Side-chain changes in a minibinder against an SDR family oxidoreductase

The binder covers a helix and the neighbouring edge of a β-sheet on its target, an SDR family NAD(P)-dependent oxidoreductase from Actinomycetota. Alanines and a leucine give the helix a shallow nonpolar face bordered by charged side chains, while the sheet offers backbone groups for hydrogen bonding. All structures and outcomes described here are computed rather than measured.

Target sequence: MNAIETEYEVDVTVAMQTNGCGRPSASPVRQDAVAIVTGGSVGAGREIARELARWDWAIVVVYLEHQRTIEATVAEILAAEGKIVAVRADLADDLDVRRLFRESGAAFGGVDVVVHTTAESPSLLYQYAAHHVRPLGLIVSVAPADRVTPGVAHHLRERGISAGSASPEGVLAFLNKWRQHVC

Starting sequence of the 90-residue binder: MRVIIFKDRESGKPVAFVYDPETGEIRPLANVNGMRPRRSPRGVRVTFLDPRTMRPLREEEMTLEEFVEELRRRGYEVEVVELRDPRRRR

Here is the predicted structure of the unmutated complex.
């Protein structure tokens, strides 16, 4: 199975994270960033969650099936002294998505990043994210996830939230560049 | 409420303490009946918290077996799950 990198590209409309002056006033790494990662039990979602936890970010990993697999992922990250919770949510269920954001707030105080990695419709996820992701935050769809619609992207821009898409191979490099860009 | 304790299969030492309130949410166990567990070289370090202020009152070292027995004595359902060594040699 050869590369399919040309099928997806890192193509984001990312607002740069700044401290209001164009100069950094602290570390370029966001020490308290909170990320929701869908599809966290296997594949790209799991690997993204593991790497973000190594960045000392707090991770909310979302799953619907495979509870034993997600338990092992959580335990592995906790054993490495990472910050993680898992939330079971059907992304097609409004009450589940509402609860996902409530539990994310209860666990870590808020949400800065949403990484959507599954083929499940992101409609409710992005709708709630538009109201719950902090200003200067980011929503990124990672193949096979659908791209953020223009209407949702407009709403996000009004709140200072960037939206974009990335390939599975490029998303960590993109997120790393995003978190390091102060001005 | 279900308490889940992960231990390393080879060493038998705890590596993570979580709970599931039976809604499918898996969270670190920060406080169970005024006890905050953390792993330690001997097994478990338990910080006892003031139930009103959440201030640390004292700490106690115990084995994993002792901690599990204490939780069960207090009426908690406890599951101990073995975690395979993911790539770290022990």
């Amino acid at each position: 199975m050869n590369a399919i990198e040309t099928e997806y590209e890192v193509d984001v409309t990312v607002a740069m994270q700044t401290n209001g002056c164009g100069r950094p006033s602290a570390s370029p790494v966001r020490q308290d960033a909170v990320a929701i990662v869908t599809g966290g039990s296997v594949g790209a979602g799991r690997e993204i969650a593991r790497e973000l936890a190594r960045w000392d970010w707090a991770i909310v990993v979302v799953y619907l099936e495979h509870q034993r697999t997600i338990e092992a992922t959580v335990a592995e990250i906790l054993a490495a002294e990472g910050k993680i919770v898992a939330v079971r949510a059907d992304l097609a269920d409004d009450l589940d998505v509402r609860r996902l954001f409530r539990e994310s707030g209860a666990a870590f105080g808020g949400v800065d990043v949403v990484v959507h990695t599954t083929a499940e419709s992101p409609s409710l996820l992005y709708q709630y994210a538009a109201h719950h992701v902090r200003p200067l935050g980011l929503i990124v769809s990672v193949a096979p996830a659908d791209r953020v619609t223009p209407g949702v992207a407009h709403h996000l821009r009004e709140r200072g939230i960037s939206a974009g898409s990335a390939s599975p191979e490029g998303v960590l490099a993109f997120l790393n560049k995003w978190r390091q860009h102060v001005c | 409420m279900r308490v889940i304790i992960f231990k390393d299969r080879e060493s038998g030492k705890p590596v993570a303490f979580v709970y599931d309130p039976e809604t499918g949410e898996i969270r670190p166990l920060a406080n169970v009946n005024g006890m905050r567990p953390r792993r330690s070289p001997r097994g478990v370090r338990v910080t006892f918290l003031d139930p009103r202020t959440m201030r640390p009152l004292r700490e106690e070292e115990m084995t994993l077996e002792e901690f599990v027995e204490e939780l069960r004595r207090r009426g908690y359902e406890v599951e101990v799950v073995e975690l395979r060594d993911p790539r770290r040699r022990r």

Each design is made from the running best, initially the starting sequence, and compared with it. All changes are in the binder.

1. Introducing valine 15 to glutamine, proline 28 to tyrosine and arginine 88 to leucine is predicted to lower affinity sharply. Beforehand, Val15 rests on target Ala79 and Pro28 on target Leu78, while the binder's Arg88 lies in a loop without a lasting contact. The variant cannot be placed reliably on the target. Disturbed nonpolar packing is a plausible cause, but no single change can be blamed, and none is kept.

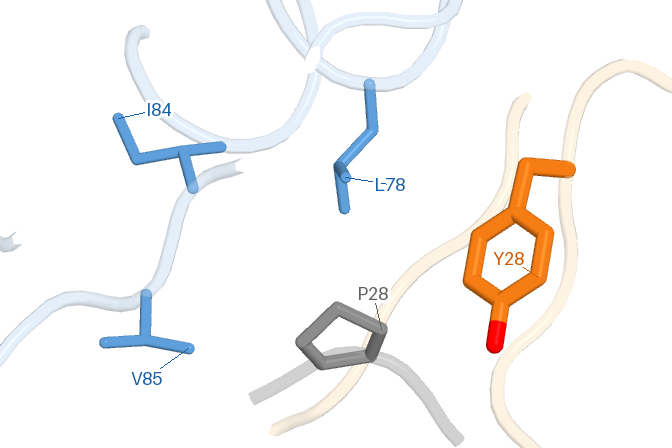
Proline 28 to tyrosine, overlaid on the earlier pose, with the old side chain in gray, the new one in orange and target Leu78, Ile84 and Val85 in blue. The close-ups each come from a single predicted structure, whose polar contacts are dashed; a bond that most other predictions lack is treated as absent in the text.

2. Swapping valine 15 to serine is expected to leave a much weaker binder. Valine, on the second strand, lies against target Ala79, whereas the serine variant has no dependable binding arrangement. Serine is smaller and polar, which suggests that this site relies on a snug hydrophobic fit. The starting sequence remains the running best.

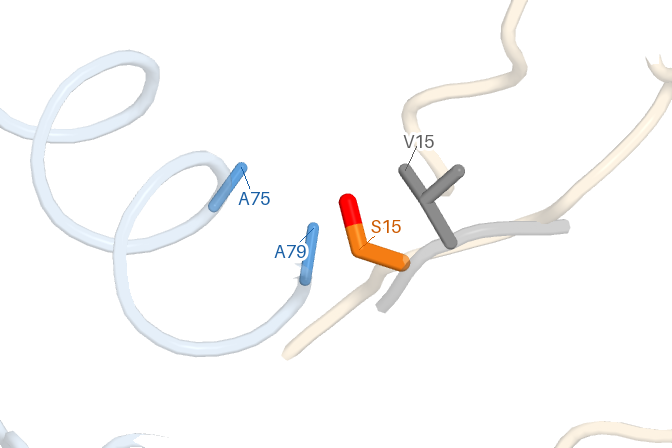
Valine 15 to serine, overlaid on the earlier pose, with target Ala75 and Ala79.

3. If we change leucine 83 to isoleucine, predicted binding stays about the same. Leucine, on the seventh strand, covers target Ala72 and Ala75, while isoleucine only grazes Ala75. Hydrogen bonds to target Gln67 and Arg88 are also lost, but binder Arg87 settles against target Ala79, perhaps in partial compensation. The change is not carried forward.

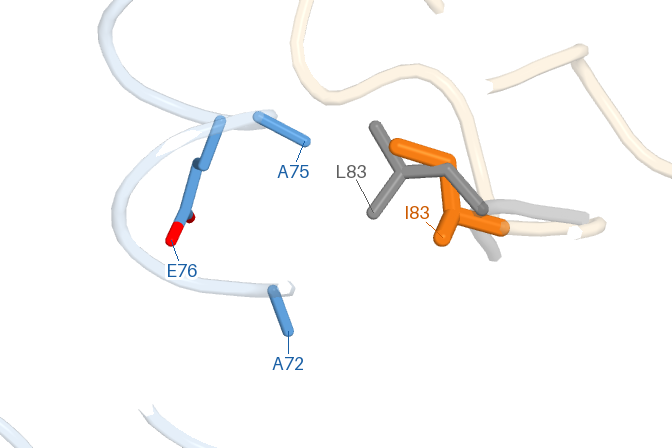
Leucine 83 to isoleucine, with target Ala72, Ala75 and Glu76.

4. In silico, leucine 83 to aspartate should lower affinity greatly. Where leucine lay on target Ala72 and Ala75, there is no longer a trustworthy model of the complex. A carboxylate is costly to strip of water against alanines and may be repelled by target Glu76, which could explain why isoleucine is tolerated and aspartate is not. Leu83 stays.

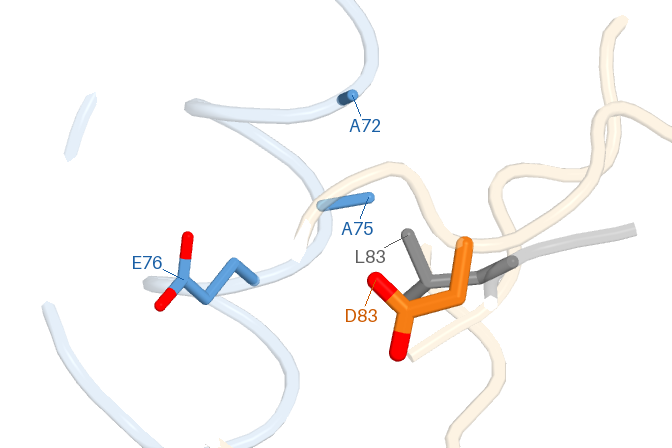
Leucine 83 to aspartate, overlaid on the earlier pose, with target Ala72, Ala75 and Glu76.

5. Introducing phenylalanine 17 to isoleucine, glutamate 25 to valine and arginine 39 to tryptophan raises predicted affinity greatly. Ile17 meets target Glu71, where phenylalanine had no stable contact. Val25 gives up a salt bridge to target Arg99 but still touches target Glu103, now without a like charge. Trp39 loses the arginine's contacts with target Ala79 and Glu81. Among other shifts, binder Lys13 pairs with Glu81 instead, and binder Val15 extends onto target Ala75 and Leu78. Reduced repulsion and better packing probably outweigh the losses, although the contributions cannot be separated here. This design becomes the running best.

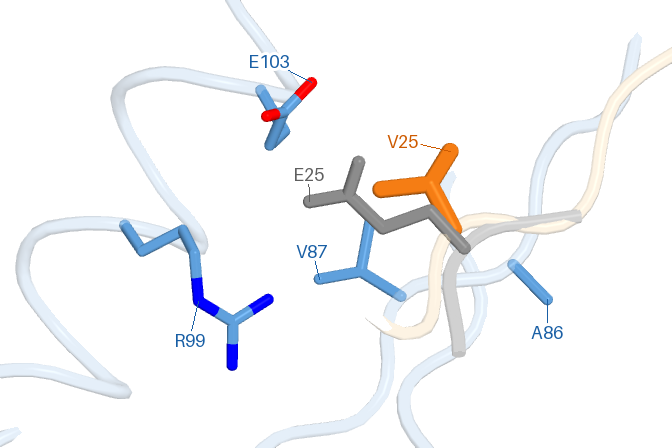
Glutamate 25 to valine, with target Ala86, Val87, Arg99 and Glu103.

6. Swapping aspartate 8 to phenylalanine, phenylalanine 48 to tyrosine and valine 81 to arginine is expected to give a stronger binder. None of the old side chains engages the target consistently, nor does Tyr48. Phe8, however, lies across target Ala75, Glu76 and Ala79, where the short alanines leave room for a flat ring. Arg81 forms a salt bridge with target Glu71 and a hydrogen bond to the backbone of target Arg68, despite that residue's like charge. Either set of contacts could underlie the gain, and all three changes are carried forward.

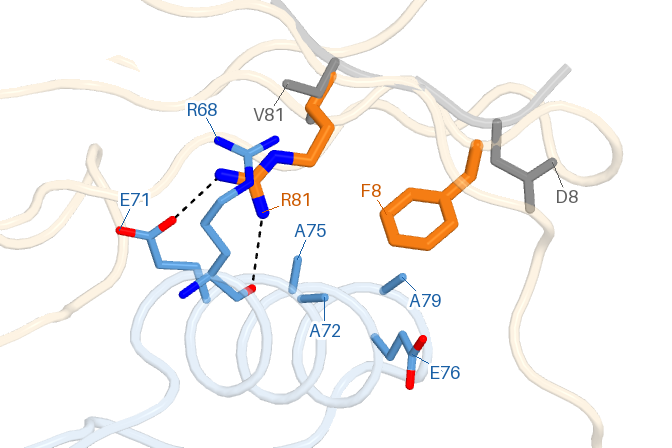
Aspartate 8 to phenylalanine and valine 81 to arginine, with target Arg68, Glu71, Ala75, Glu76 and Ala79.

7. If we change phenylalanine 6 to isoleucine, valine 25 to isoleucine and isoleucine 26 to arginine, the prediction is looser binding. Ile6 keeps target Glu71 and Ala75 but falls short of Ala72, and Ile25 touches target Glu103 as valine did. Arg26 leaves target Tyr63 to reach Gln67, Ile70 and Glu71, while binder Tyr19 loses its hold on target Gln67 and Arg88. The new contacts, including a salt bridge to Glu71, apparently do not repay these losses. The running best is unchanged.

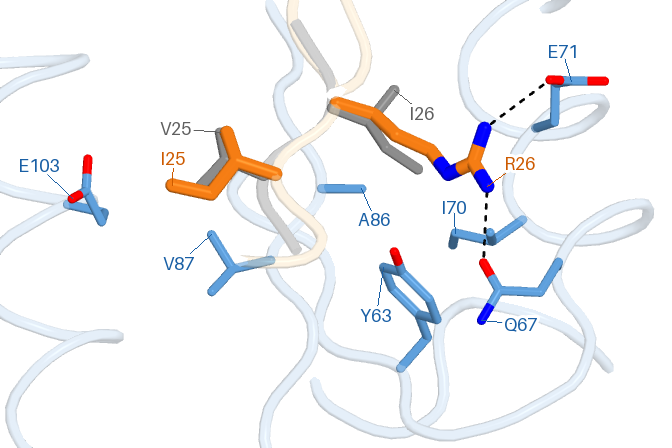
Isoleucine 26 to arginine and valine 25 to isoleucine, with target Tyr63, Gln67, Ile70, Glu71, Ala86 and Glu103.

8. In silico, arginine 27 to lysine, leucine 83 to tyrosine and proline 86 to isoleucine should hardly alter affinity. Lys27 leans on target Val85 as arginine did. Tyr83 retains target Ala72 and adds Glu76, a contact that the binder's loop loses when Pro86 is replaced. Binder Arg81 also loses its hydrogen bond to target Arg68. The exchanges seem to balance, and none of the changes is adopted.

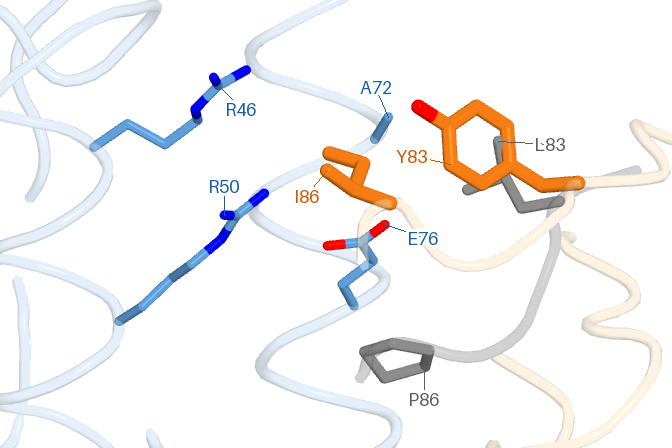
Leucine 83 to tyrosine and proline 86 to isoleucine, with target Arg46, Arg50, Ala72 and Glu76.

9. Introducing tryptophan 39 to arginine, which restores the starting residue, raises predicted affinity. Neither side chain has a persistent partner on the target in this background, so the contacts do not explain the result. It does suggest that the gain in design 5 came from one or both of the other changes. The running best now carries Arg39.

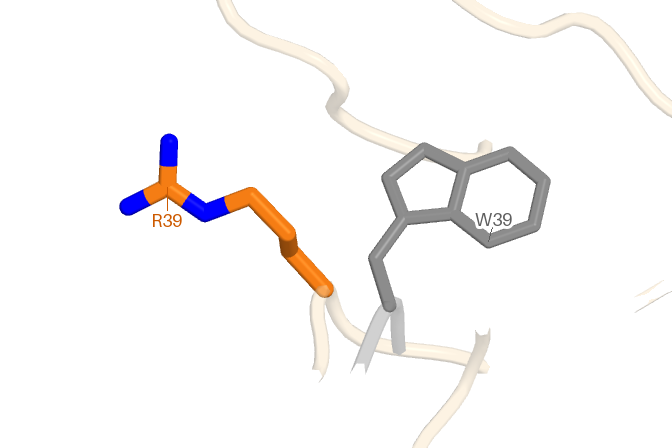
Tryptophan 39 to arginine, with no target residue near enough to be drawn.

10. Swapping valine 15 to tyrosine is predicted to leave a far weaker binder. Valine nestles among target Ala75, Leu78 and Ala79, whereas tyrosine loses Ala75. The ring is probably too bulky for the site, and together with the serine result this points to a need for both modest size and nonpolar character. Val15 is retained.

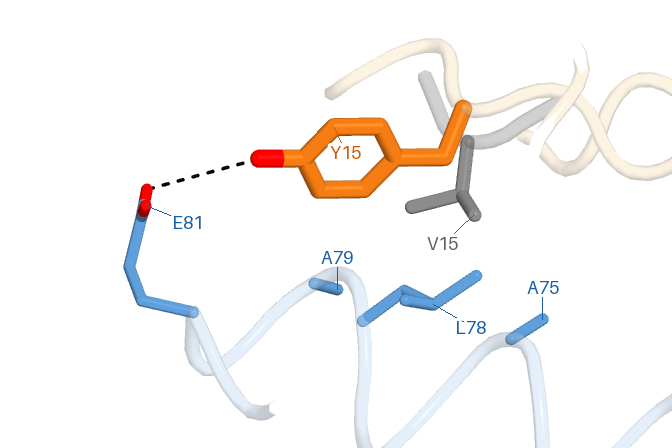
Valine 15 to tyrosine, with target Ala75, Leu78, Ala79 and Glu81.

11. If we change arginine 81 to glycine, modelled binding holds roughly steady. The arginine's contacts with target Arg68 and Glu71 vanish, and binder Phe6 slips off target Ala72. Repulsion from Arg68 may have offset the value of the salt bridge. This makes Phe8 the likelier source of the gain in design 6, although it is not tested alone. The running best keeps Arg81.

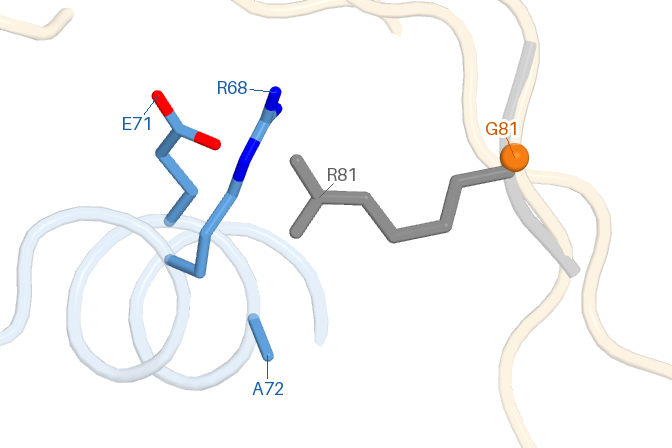
Arginine 81 to glycine, with target Arg68, Glu71 and Ala72.

12. In silico, phenylalanine 8 to glutamine, proline 21 to glutamine and isoleucine 26 to methionine should lower affinity severely. Gln8 keeps none of the ring's packing on the target helix, and Gln21 merely brushes target Arg88, to which the proline backbone was hydrogen bonded. Met26 keeps target Tyr63 and Ala86 and adds Gln67, Ile70 and Glu71, so wider contact at one position is no guarantee of improvement. Uncovering the helix alanines is a likely, though unisolated, cause. The design is set aside.

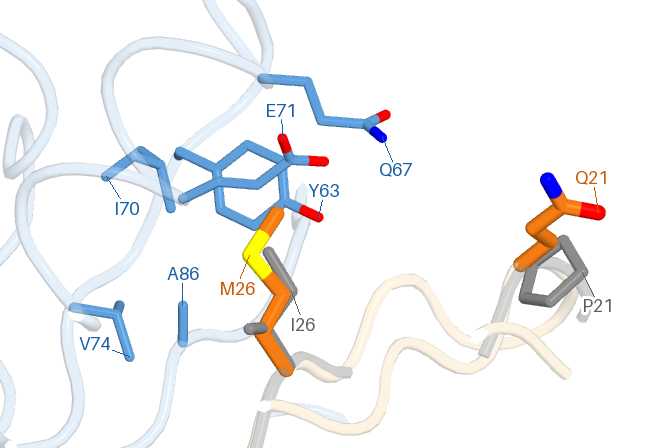
Isoleucine 26 to methionine and proline 21 to glutamine, with target Tyr63, Gln67, Ile70, Glu71, Val74 and Ala86.

13. Introducing tyrosine 19 to phenylalanine, glutamate 79 to aspartate and arginine 81 to proline lowers computed affinity steeply. Phe19 still meets target Gln67 but, lacking the hydroxyl, loses the hydrogen bond to target Arg88. The shorter Asp79 loses the salt bridge to target Arg68, and Pro81 keeps none of the arginine's contacts. Since glycine is tolerated there, any harm from proline more likely comes from distorting the strand. Binder Phe6 and Phe8 also lose part of their packing. None of the changes is kept.

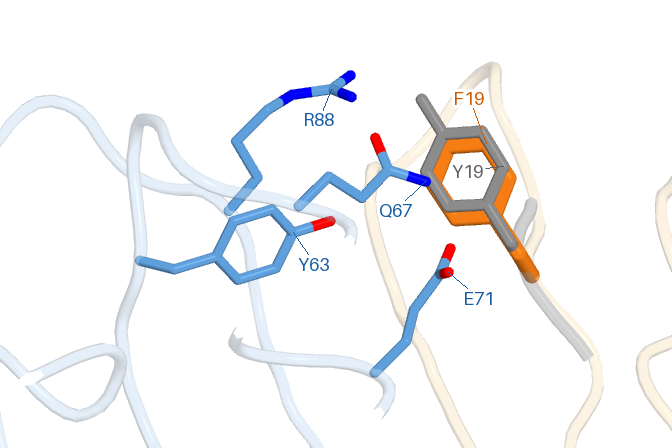
Tyrosine 19 to phenylalanine, with target Tyr63, Gln67, Glu71 and Arg88.

14. Swapping proline 28 to asparagine is expected to leave an about equally good binder. Both residues rest against target Leu78, which suggests that this contact does not require the proline ring. The running best retains Pro28.

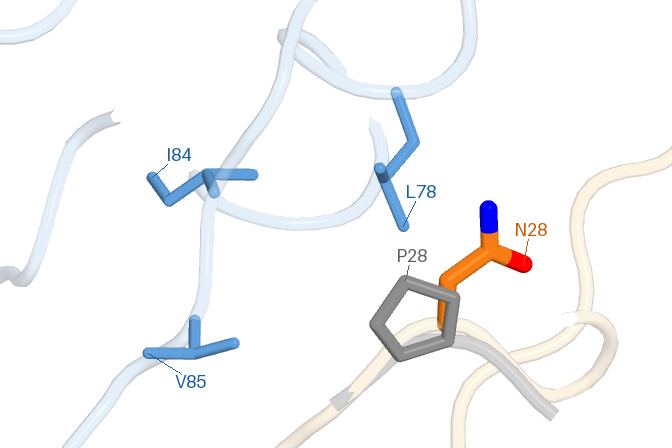
Proline 28 to asparagine, with target Leu78, Ile84 and Val85.

15. If we change proline 28 to aspartate, asparagine 31 to leucine and arginine 73 to glutamate, predicted binding is essentially unchanged. Asp28 preserves the contact with target Leu78, perhaps with its charge left in solvent. Positions 31 and 73 lie on binder helices and have no regular target contact before or after. These changes are not taken up.

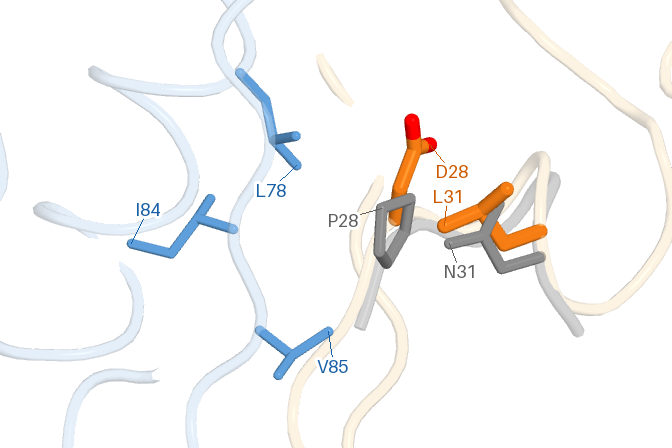
Proline 28 to aspartate and asparagine 31 to leucine, with target Leu78, Ile84 and Val85.

The best overall is design 9, which has a confidently modelled interface and is predicted to bind far better than the start. It differs from the starting binder in carrying Phe8, Ile17, Val25, Tyr48 and Arg81.

Final sequence: MRVIIFKFRESGKPVAIVYDPETGVIRPLANVNGMRPRRSPRGVRVTYLDPRTMRPLREEEMTLEEFVEELRRRGYEVEVRELRDPRRRR

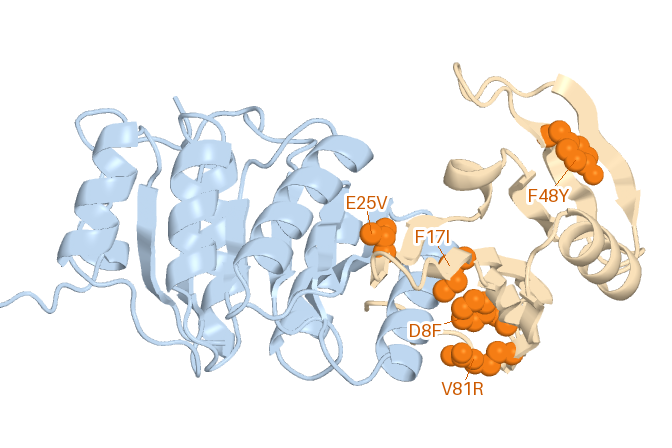
The final complex, with the target in pale blue, the binder in pale orange and side chains that differ from the start as orange spheres.

The predictions favor a binder that covers the target helix from Glu71 to Ala79 with well-fitted nonpolar side chains: aromatic rings at binder positions 6 and 8, a compact valine at 15, isoleucine at 17 and an uncharged, largely hydrophobic residue at 83. At the sheet edge, binder Gly24 and Ile26 pair with the backbone of target Arg88 and Ala86, while a neutral residue at binder position 25 faces target Glu103. Binder Tyr19 and Glu79 add polar links to target Arg88 and Arg68. Of these preferences, only those at 15 and 83 rest on single changes, and the others are inferred from grouped changes or modelled contacts.

Binder position 28 accepts small polar residues, position 81 can do without its side chain, and position 39 does better with arginine than with tryptophan. The predictions weigh most clearly against serine or tyrosine at 15 and aspartate at 83. More tentatively, they disfavor an acid at 25, long flexible side chains at 26, proline at 81 and the loss of either ring at 6 or 8.